The binder covers a largely hydrophobic surface on a cyclic nucleotide-binding domain-containing protein from Rhodospirillales. Helices rich in leucine and valine form much of this surface, with strands along one side and a few charged residues among them.

Target sequence: MLKFLDRRVVKSGDTIFKEGDAGDQAFVVQAGTVELCKSGQPFAELGPNTIFGEMALIDGAPRMATARAKTEVTLIVVPRAMLDKKLRGVDPFVTRLLSILVQNVRSMATRL

The starting design is a helical minibinder of 78 residues: QKREEKKKEKDDKAFKKFIKSNKALIFVLLLFIDGEVSEEEFEKALEKYLKEIKEVDPEAFEKLLKLLEEDEEEDEEQ

In silico complex, binder last:
């Protein structure tokens, strides 16, 4: 239920979280563009209706990248407890698929 | 030297597309779990983004395809 979650507005150029931070929230872009950078190297631009920050919640690893507002952004904040609750009762296929997708992103990003 | 610059630009686009495709699947899967997308919508997104993943990294595609085939067998037992 994304419509009942808190919103956060971030100014263009501001950092949302840094590579290596512990993460307890994920975000969905409602408006604007978020840029993901690893070791100072941009590798993805995320527009509306995309999620980011979810990987730290899924596999427990630190933030793999710095997320920064490329434009002014409006984010829907997804708390860890909410994501954990949703994932607790799912078919093991879902968790395996998520793990593979997260690993694909992490593996590609480390090559940058 | 122009050939090397064009290859680098193509590789950069492919890497970004791969990241976007994987993250799009993650988001759609989470929406599916939350009941915000139907099984049909999820299956269409899966087909679309798996094709994009295959274009960039066939080994990653095969790993995903193998998982999908294995899970269908397990679901039949439940």

Every structure and outcome described here comes from computation, and none from a binding experiment. Each round tests one or two mutations against the parent, meaning the best design so far, and they are carried forward only where this is stated.

## Round 1: Phe42

What happens with alanine in place of Phe42, in the binder's second helix?

Result: The mutation is predicted to destabilize the complex severely, and no reliable binding pose emerges. Phe42 only grazes target Leu97, so lost contact hardly explains this. The ring may instead support the binder's own fold.

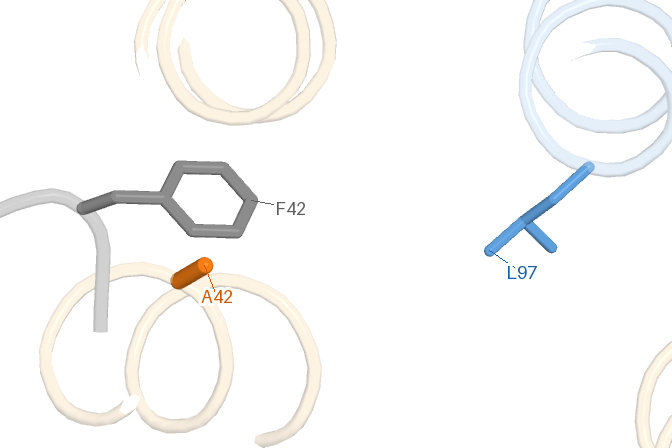
Alanine in place of Phe42 near target Leu97, with the old side chain gray, the new one orange and the target blue. Here and below, any dashes link polar atoms that lie close in one sampled model; the discussion ignores those that don't recur across predictions.

## Round 2: Leu29 and Ile33

How does the first helix fare with tyrosine in place of Leu29 and valine in place of Ile33?

Result: The design is predicted to bind far worse and cannot be placed with confidence. In the parent, Leu29 rests against target Val94, Leu97 and Leu98, and Ile33 against Lys86, Val90 and Val94. Tyrosine may crowd this nonpolar patch while valine falls short of it, but their effects cannot be separated.

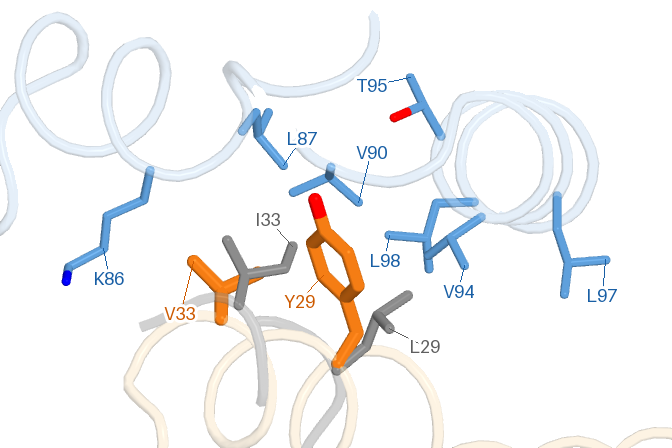
Tyrosine in place of Leu29 and valine in place of Ile33, near target Lys86, Val90, Val94 and Leu98.

## Round 3: Phe42

What does aspartate in place of Phe42 do?

Result: It is far inferior by the score, with no dependable pose. Alanine and aspartate both remove a large hydrophobic ring, which fits a structural role for Phe42 beyond its slight contact with target Leu97.

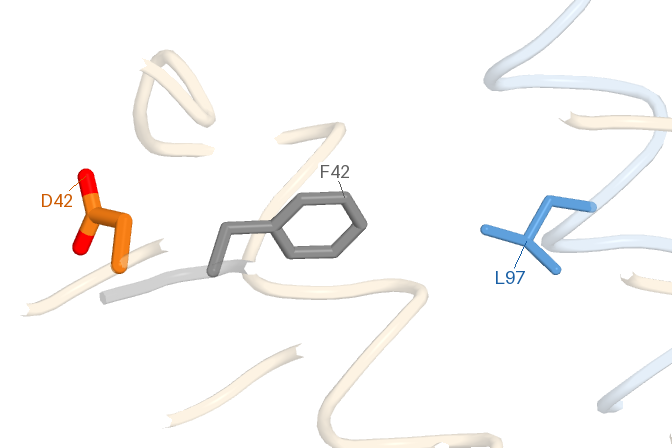
Aspartate in place of Phe42, overlaid on the parent's pose beside target Leu97.

## Round 4: Asp11

What follows from leucine in place of Asp11, early in the first helix?

Result: The mutation is predicted to boost binding and joins the parent. Neither residue keeps a steady contact with the target, so the interface offers no explanation. Leucine favors helices more than aspartate does and may steady this one.

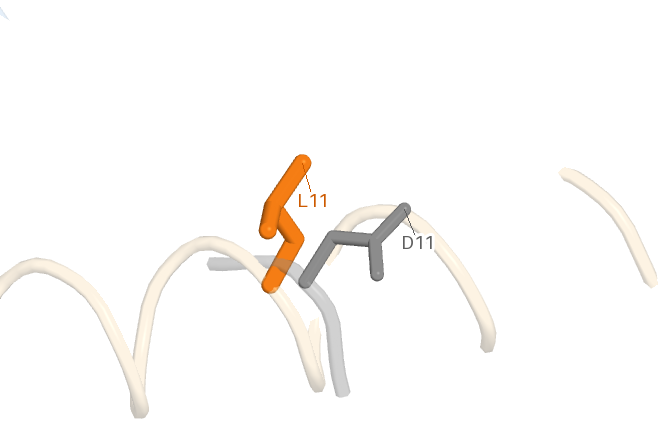
Leucine in place of Asp11, with no target residue close enough to draw.

## Round 5: Lys23

How does aspartate in place of Lys23, midway along the first helix, affect the complex?

Result: The modelled interaction gets weaker. Lys23 lies against target Leu46, Thr50 and Ile51 and forms a salt bridge with Glu54. Aspartate preserves a backbone hydrogen bond to Ile51 but sets a negative charge near Glu54, probably turning attraction into repulsion.

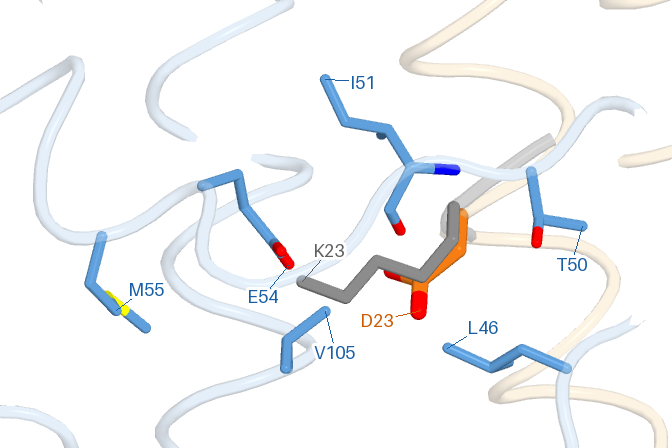
Aspartate in place of Lys23, near target Leu46, Thr50, Ile51 and Glu54.

## Round 6: Leu67 and Asp71

What if the third helix carries phenylalanine in place of Leu67 and asparagine in place of Asp71?

Result: The pair is predicted to stabilize the complex, and both mutations are kept. Position 67 still meets target Phe93, Arg96, Leu97 and Ile100, and position 71 still meets Phe93, although binder Glu74 loses its salt bridge to Arg96. A larger ring and a neutral neighbor may suit this mostly nonpolar patch, but neither can be credited alone.

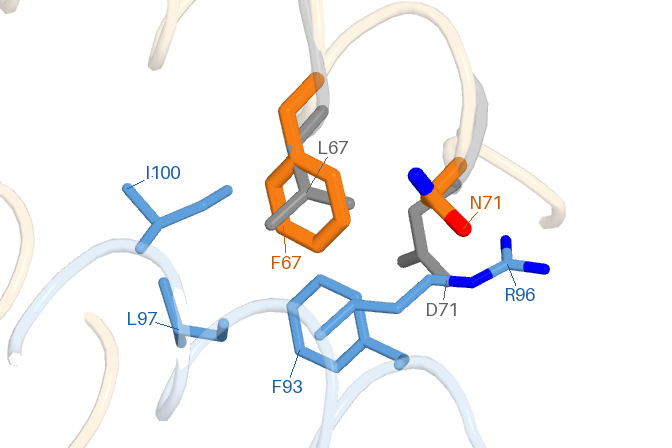
Phenylalanine in place of Leu67 and asparagine in place of Asp71, with target Phe93, Arg96, Leu97 and Ile100.

## Round 7: Phe27

What is the effect of alanine in place of Phe27, in the first helix?

Result: It is predicted to diminish binding greatly. The ring reaches target Leu2, Val28, Asn49, Thr50 and Ile51, whereas alanine holds no lasting contact. Binder Lys23 also loses its backbone hydrogen bond to Ile51, suggesting that the ring helps seat this part of the helix.

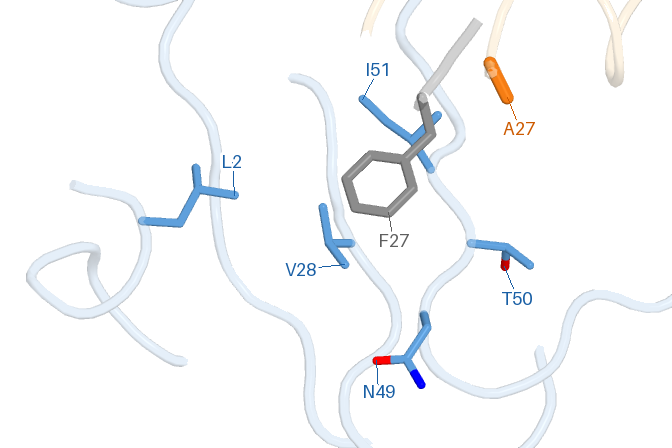
Alanine in place of Phe27, with target Leu2, Val28, Asn49, Thr50 and Ile51.

## Round 8: Ile19 and Lys23

How do valine in place of Ile19 and aspartate in place of Lys23 act together?

Result: The modelled interaction gets much weaker. The shorter valine keeps target Phe43 and Ala44 but no longer reaches Val105, and aspartate again faces the like charge of Glu54. Valine may add to the penalty seen in round 5, though the parent has since changed.

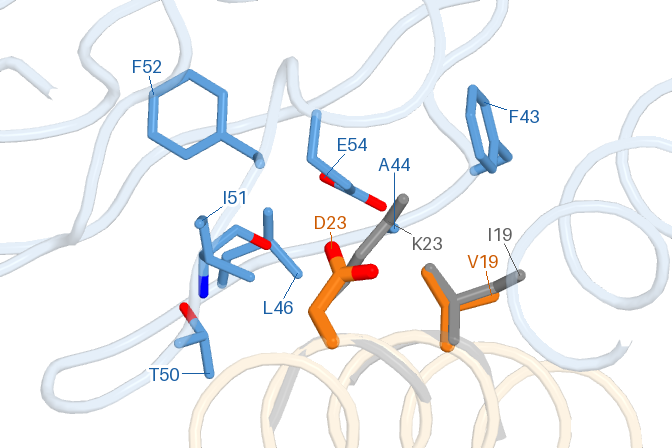
Valine in place of Ile19 and aspartate in place of Lys23, near target Phe43, Ala44 and Glu54.

## Round 9: Lys16 and Lys23

What comes of phenylalanine in place of Lys16 and tyrosine in place of Lys23?

Result: This design is predicted to bind worse. Phe16 touches target Pro42 as well as Phe43, and Tyr23 picks up Leu36, Phe52 and Val105. However, the salt bridge to Glu54 and the backbone hydrogen bond to Ile51 disappear, and the new packing apparently does not compensate.

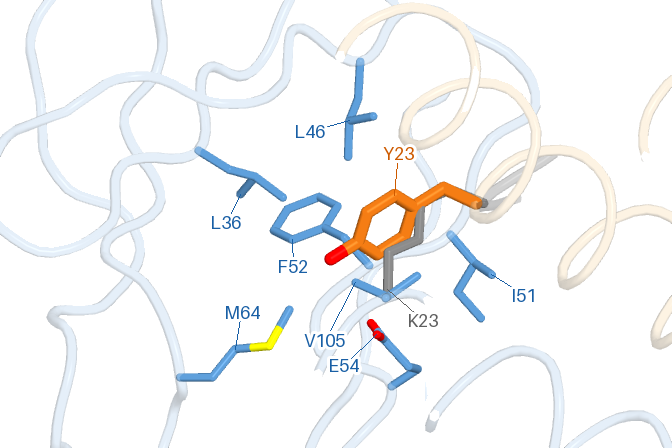
Tyrosine in place of Lys23, with target Leu36, Leu46, Phe52, Glu54 and Val105.

## Round 10: Leu64

How does the design respond to alanine in place of Leu64, in the third helix?

Result: By the score it is far inferior. Leu64 only brushes target Leu97 and Ile100, and alanine makes no steady contact. Yet binder Asn22 and Lys23 lose their hydrogen bonds to the target backbone, so the leucine may brace the first helix from within the binder.

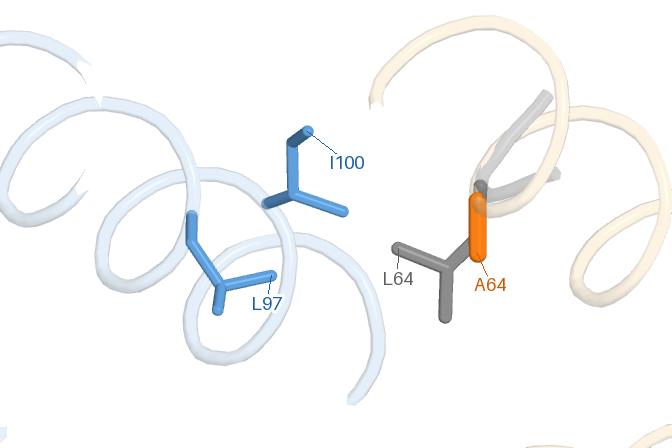
Alanine in place of Leu64, beside target Leu97 and Ile100.

## Round 11: Leu25 and Phe27

What happens with glutamate in place of Leu25 and isoleucine in place of Phe27?

Result: The pair is predicted to destabilize the complex sharply, leaving the pose uncertain. Glutamate puts a charge where leucine covers target Leu101, and isoleucine removes the ring that lies against target Val28 and Ile51. Either change could be responsible.

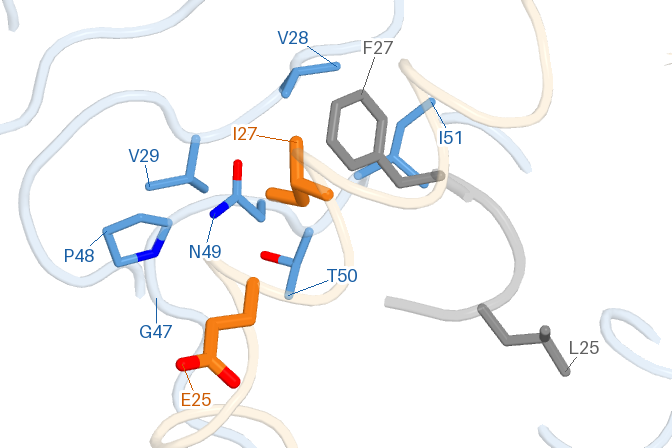
Glutamate in place of Leu25 and isoleucine in place of Phe27, overlaid on the parent's pose near target Val28, Asn49 and Ile51.

## Round 12: Asn22 and Phe27

What about leucine in place of Asn22 with methionine in place of Phe27?

Result: The variant is predicted to bind much worse. Leu22 touches target Leu101 and Val105 but cannot make asparagine's hydrogen bond to the Leu101 backbone. Methionine merely skims target Val28, Asn49 and Ile51. Given round 7, the missing ring is a likely contributor.

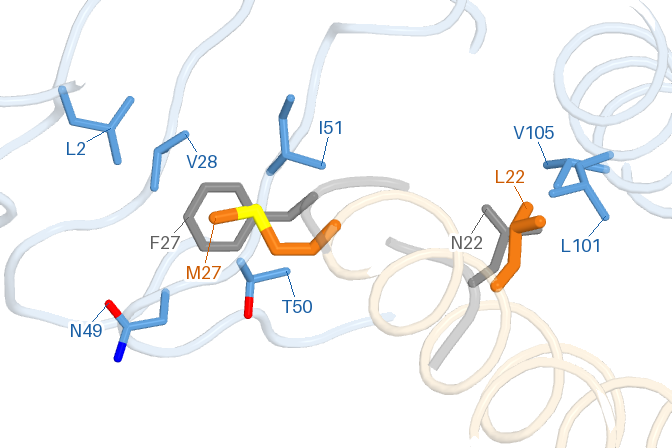
Leucine in place of Asn22 and methionine in place of Phe27, with target Val28, Ile51, Leu101 and Val105.

## Round 13: Ile26 and Leu29

What does valine in place of both Ile26 and Leu29 do?

Result: Predicted binding is about unchanged, and the parent stays. Val26 retains target Ile51, Glu54 and Leu101 but loses Leu98, while Val29 retains Leu98 but loses Val94 and Leu97. This stretch of the first helix seems to tolerate smaller hydrophobic side chains.

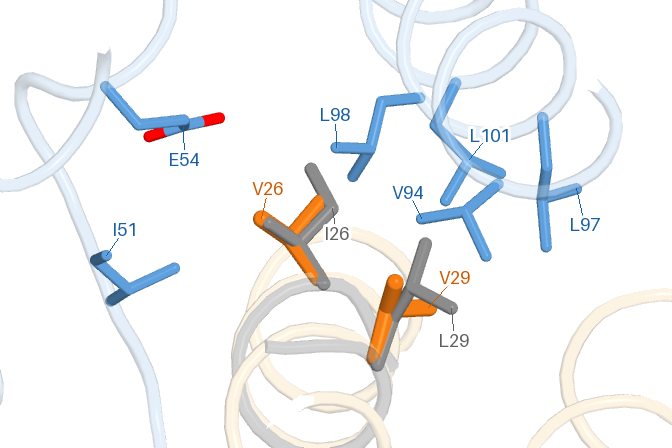
Valine in place of Ile26 and Leu29, near target Ile51, Val94, Leu98 and Leu101.

## Round 14: Lys23

How does leucine in place of Lys23 compare with the parent?

Result: It is predicted to diminish binding. Leucine keeps target Leu46 and Ile51, including the backbone hydrogen bond, but cannot pair with Glu54. Since even a neutral residue does worse, the salt bridge itself probably matters, beyond the avoidance of repulsion.

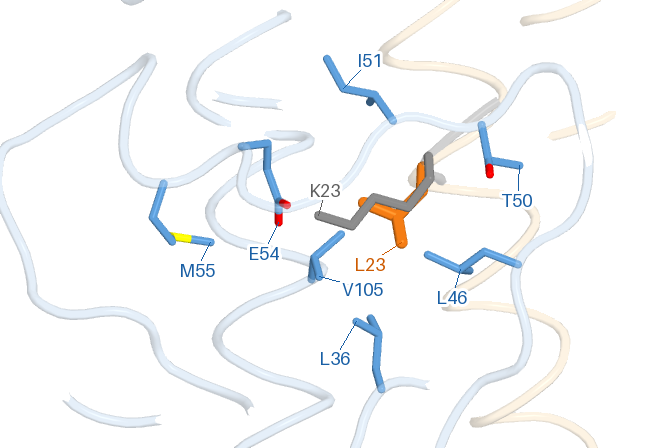
Leucine in place of Lys23, near target Leu46, Ile51 and Glu54.

## Round 15: Phe18 and Asn22

What if the first helix has leucine in place of Phe18 and threonine in place of Asn22?

Result: The modelled interaction holds roughly level, and neither mutation is kept. Leu18 stays on target Met108 but leaves Asn104. Thr22 lies against Leu101 and Val105 without the hydrogen bond that asparagine makes, so that bond appears dispensable here.

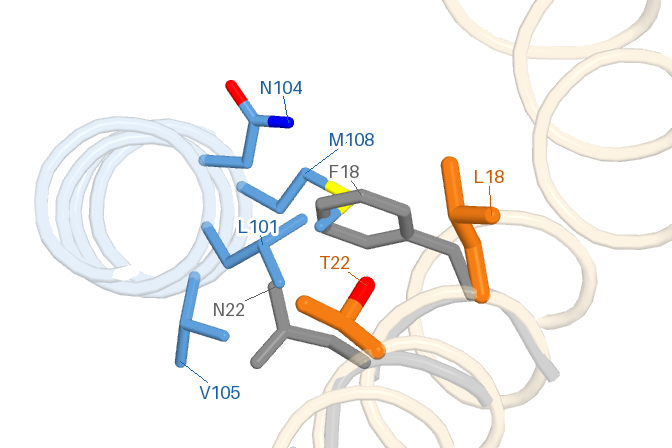
Leucine in place of Phe18 and threonine in place of Asn22, with target Leu101, Asn104, Val105 and Met108.

## Round 16: Ile26 and Asn71

What follows from leucine in place of Ile26 and glycine in place of Asn71?

Result: The combination is inferior by the score. Leu26 loses target Leu98, and Gly71 scarcely reaches Phe93. Position 26 gives up the same contact in round 13 without evident cost, so glycine, which tends to loosen helices, is a plausible cause, though leucine's shape may also matter.

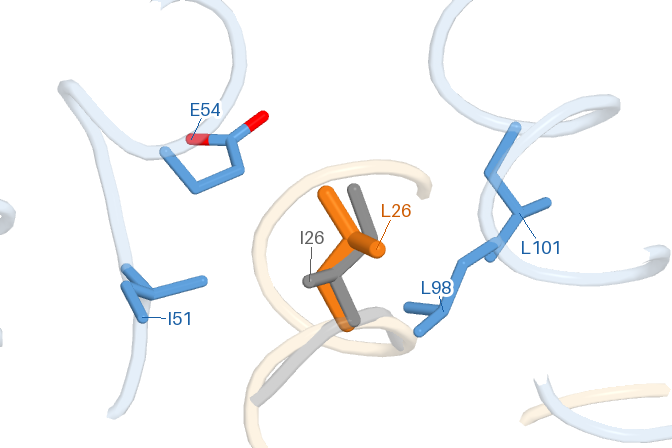
Leucine in place of Ile26, with target Ile51, Glu54, Leu98 and Leu101.

## Round 17: Val28

What is the effect of alanine in place of the binder's Val28, in the first helix?

Result: The modelled interaction gets stronger, and this design becomes the parent. Neither side chain steadily touches the target. Elsewhere, binder Phe15 gains target Phe43, while binder Phe42 leaves target Phe93 and binder Asp57 loses its salt bridge to Arg111. These shifts do not clearly explain the gain, which may reflect alanine's greater preference for helices.

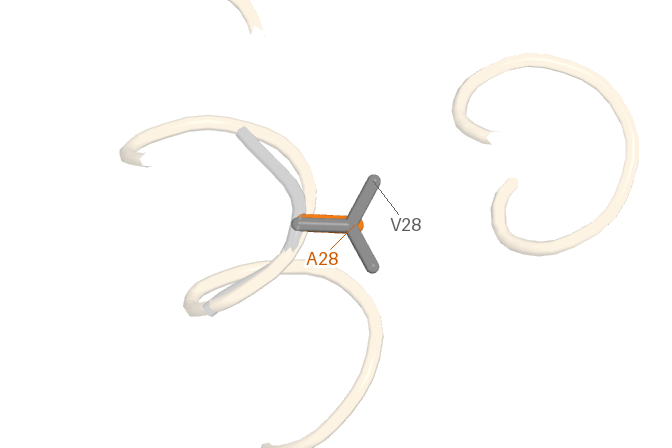
Alanine in place of binder Val28, with no target residue near enough to show.

## Round 18: Lys2 and Lys23

How does the binder fare with asparagine in place of Lys2 and aspartate in place of Lys23?

Result: It is predicted to bind far worse. Position 2 has no stable target contact either way. Asp23 gives up both the salt bridge to target Glu54 and the backbone hydrogen bond to Ile51. The charge reversal probably contributes, but the share due to Asn2 is unknown.

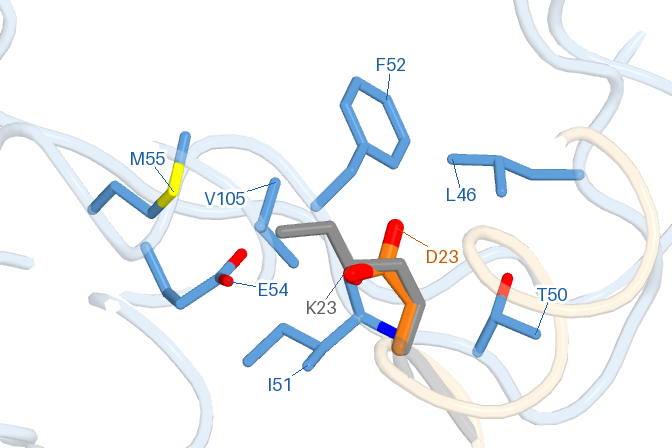
Aspartate in place of Lys23, beside target Leu46, Ile51 and Glu54.

## Round 19: Lys16 and Lys23

What do glycine in place of Lys16 and aspartate in place of Lys23 do?

Result: Together they are predicted to destabilize the complex greatly. Lys16 rests on target Phe43, whereas glycine makes only glancing contact with Phe43 and Ala44. Asp23 again sits near Glu54, and a more flexible helix may compound that repulsion.

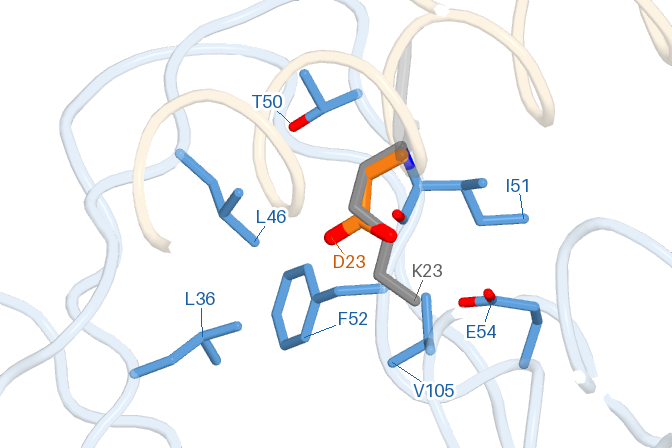
Aspartate in place of Lys23, with target Leu36, Leu46, Ile51 and Glu54.

## The resulting design

The best design overall comes from round 17. It carries leucine in place of Asp11, alanine in place of Val28, phenylalanine in place of Leu67 and asparagine in place of Asp71. It is predicted to bind far better than the starting design, and its interface is modelled with confidence.

Final sequence: QKREEKKKEKLDKAFKKFIKSNKALIFALLLFIDGEVSEEEFEKALEKYLKEIKEVDPEAFEKLLKFLEENEEEDEEQ

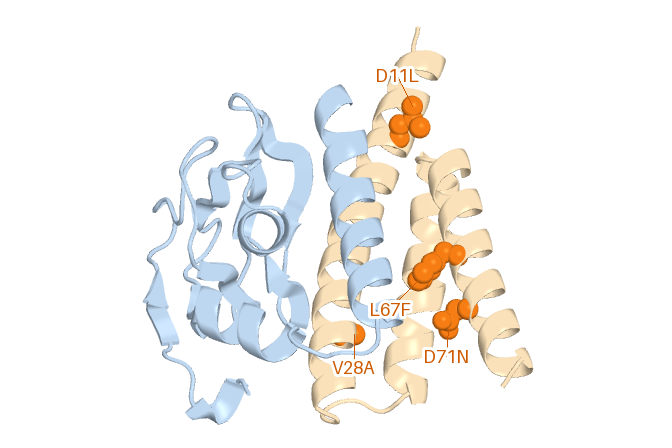
The final complex, with the target pale blue, the binder pale orange and the side chains that differ from the start as orange spheres.

The predictions favor a long first helix that presents a hydrophobic face to this target. Its clearest preferences are phenylalanine at binder position 27, against target Leu2, Val28 and Ile51, and lysine at position 23, paired with target Glu54. Binder Phe15 and Ile19 cover target Phe43, while Leu25, Ile26, Leu29 and Ile33 follow the target helix that bears Val94, Leu98 and Leu101. Valines at 26 and 29 are tolerated together, as is leucine at 18 with threonine at 22.

On the third helix, the favored pairing is an aromatic residue at 67 and a neutral amide at 71, both against target Phe93. Away from direct contact, the predictions prefer good helix formers at binder positions 11 and 28, and they call for bulky hydrophobic residues at 42 and 64 even though these touch the target only lightly.

The changes to avoid are removing the ring at 27, neutralizing or reversing the charge at 23, and cutting back the side chains at 42 or 64. Glycine at 16 or 71, glutamate at 25 and tyrosine at 29 also look unfavorable, although each is tested only alongside another mutation.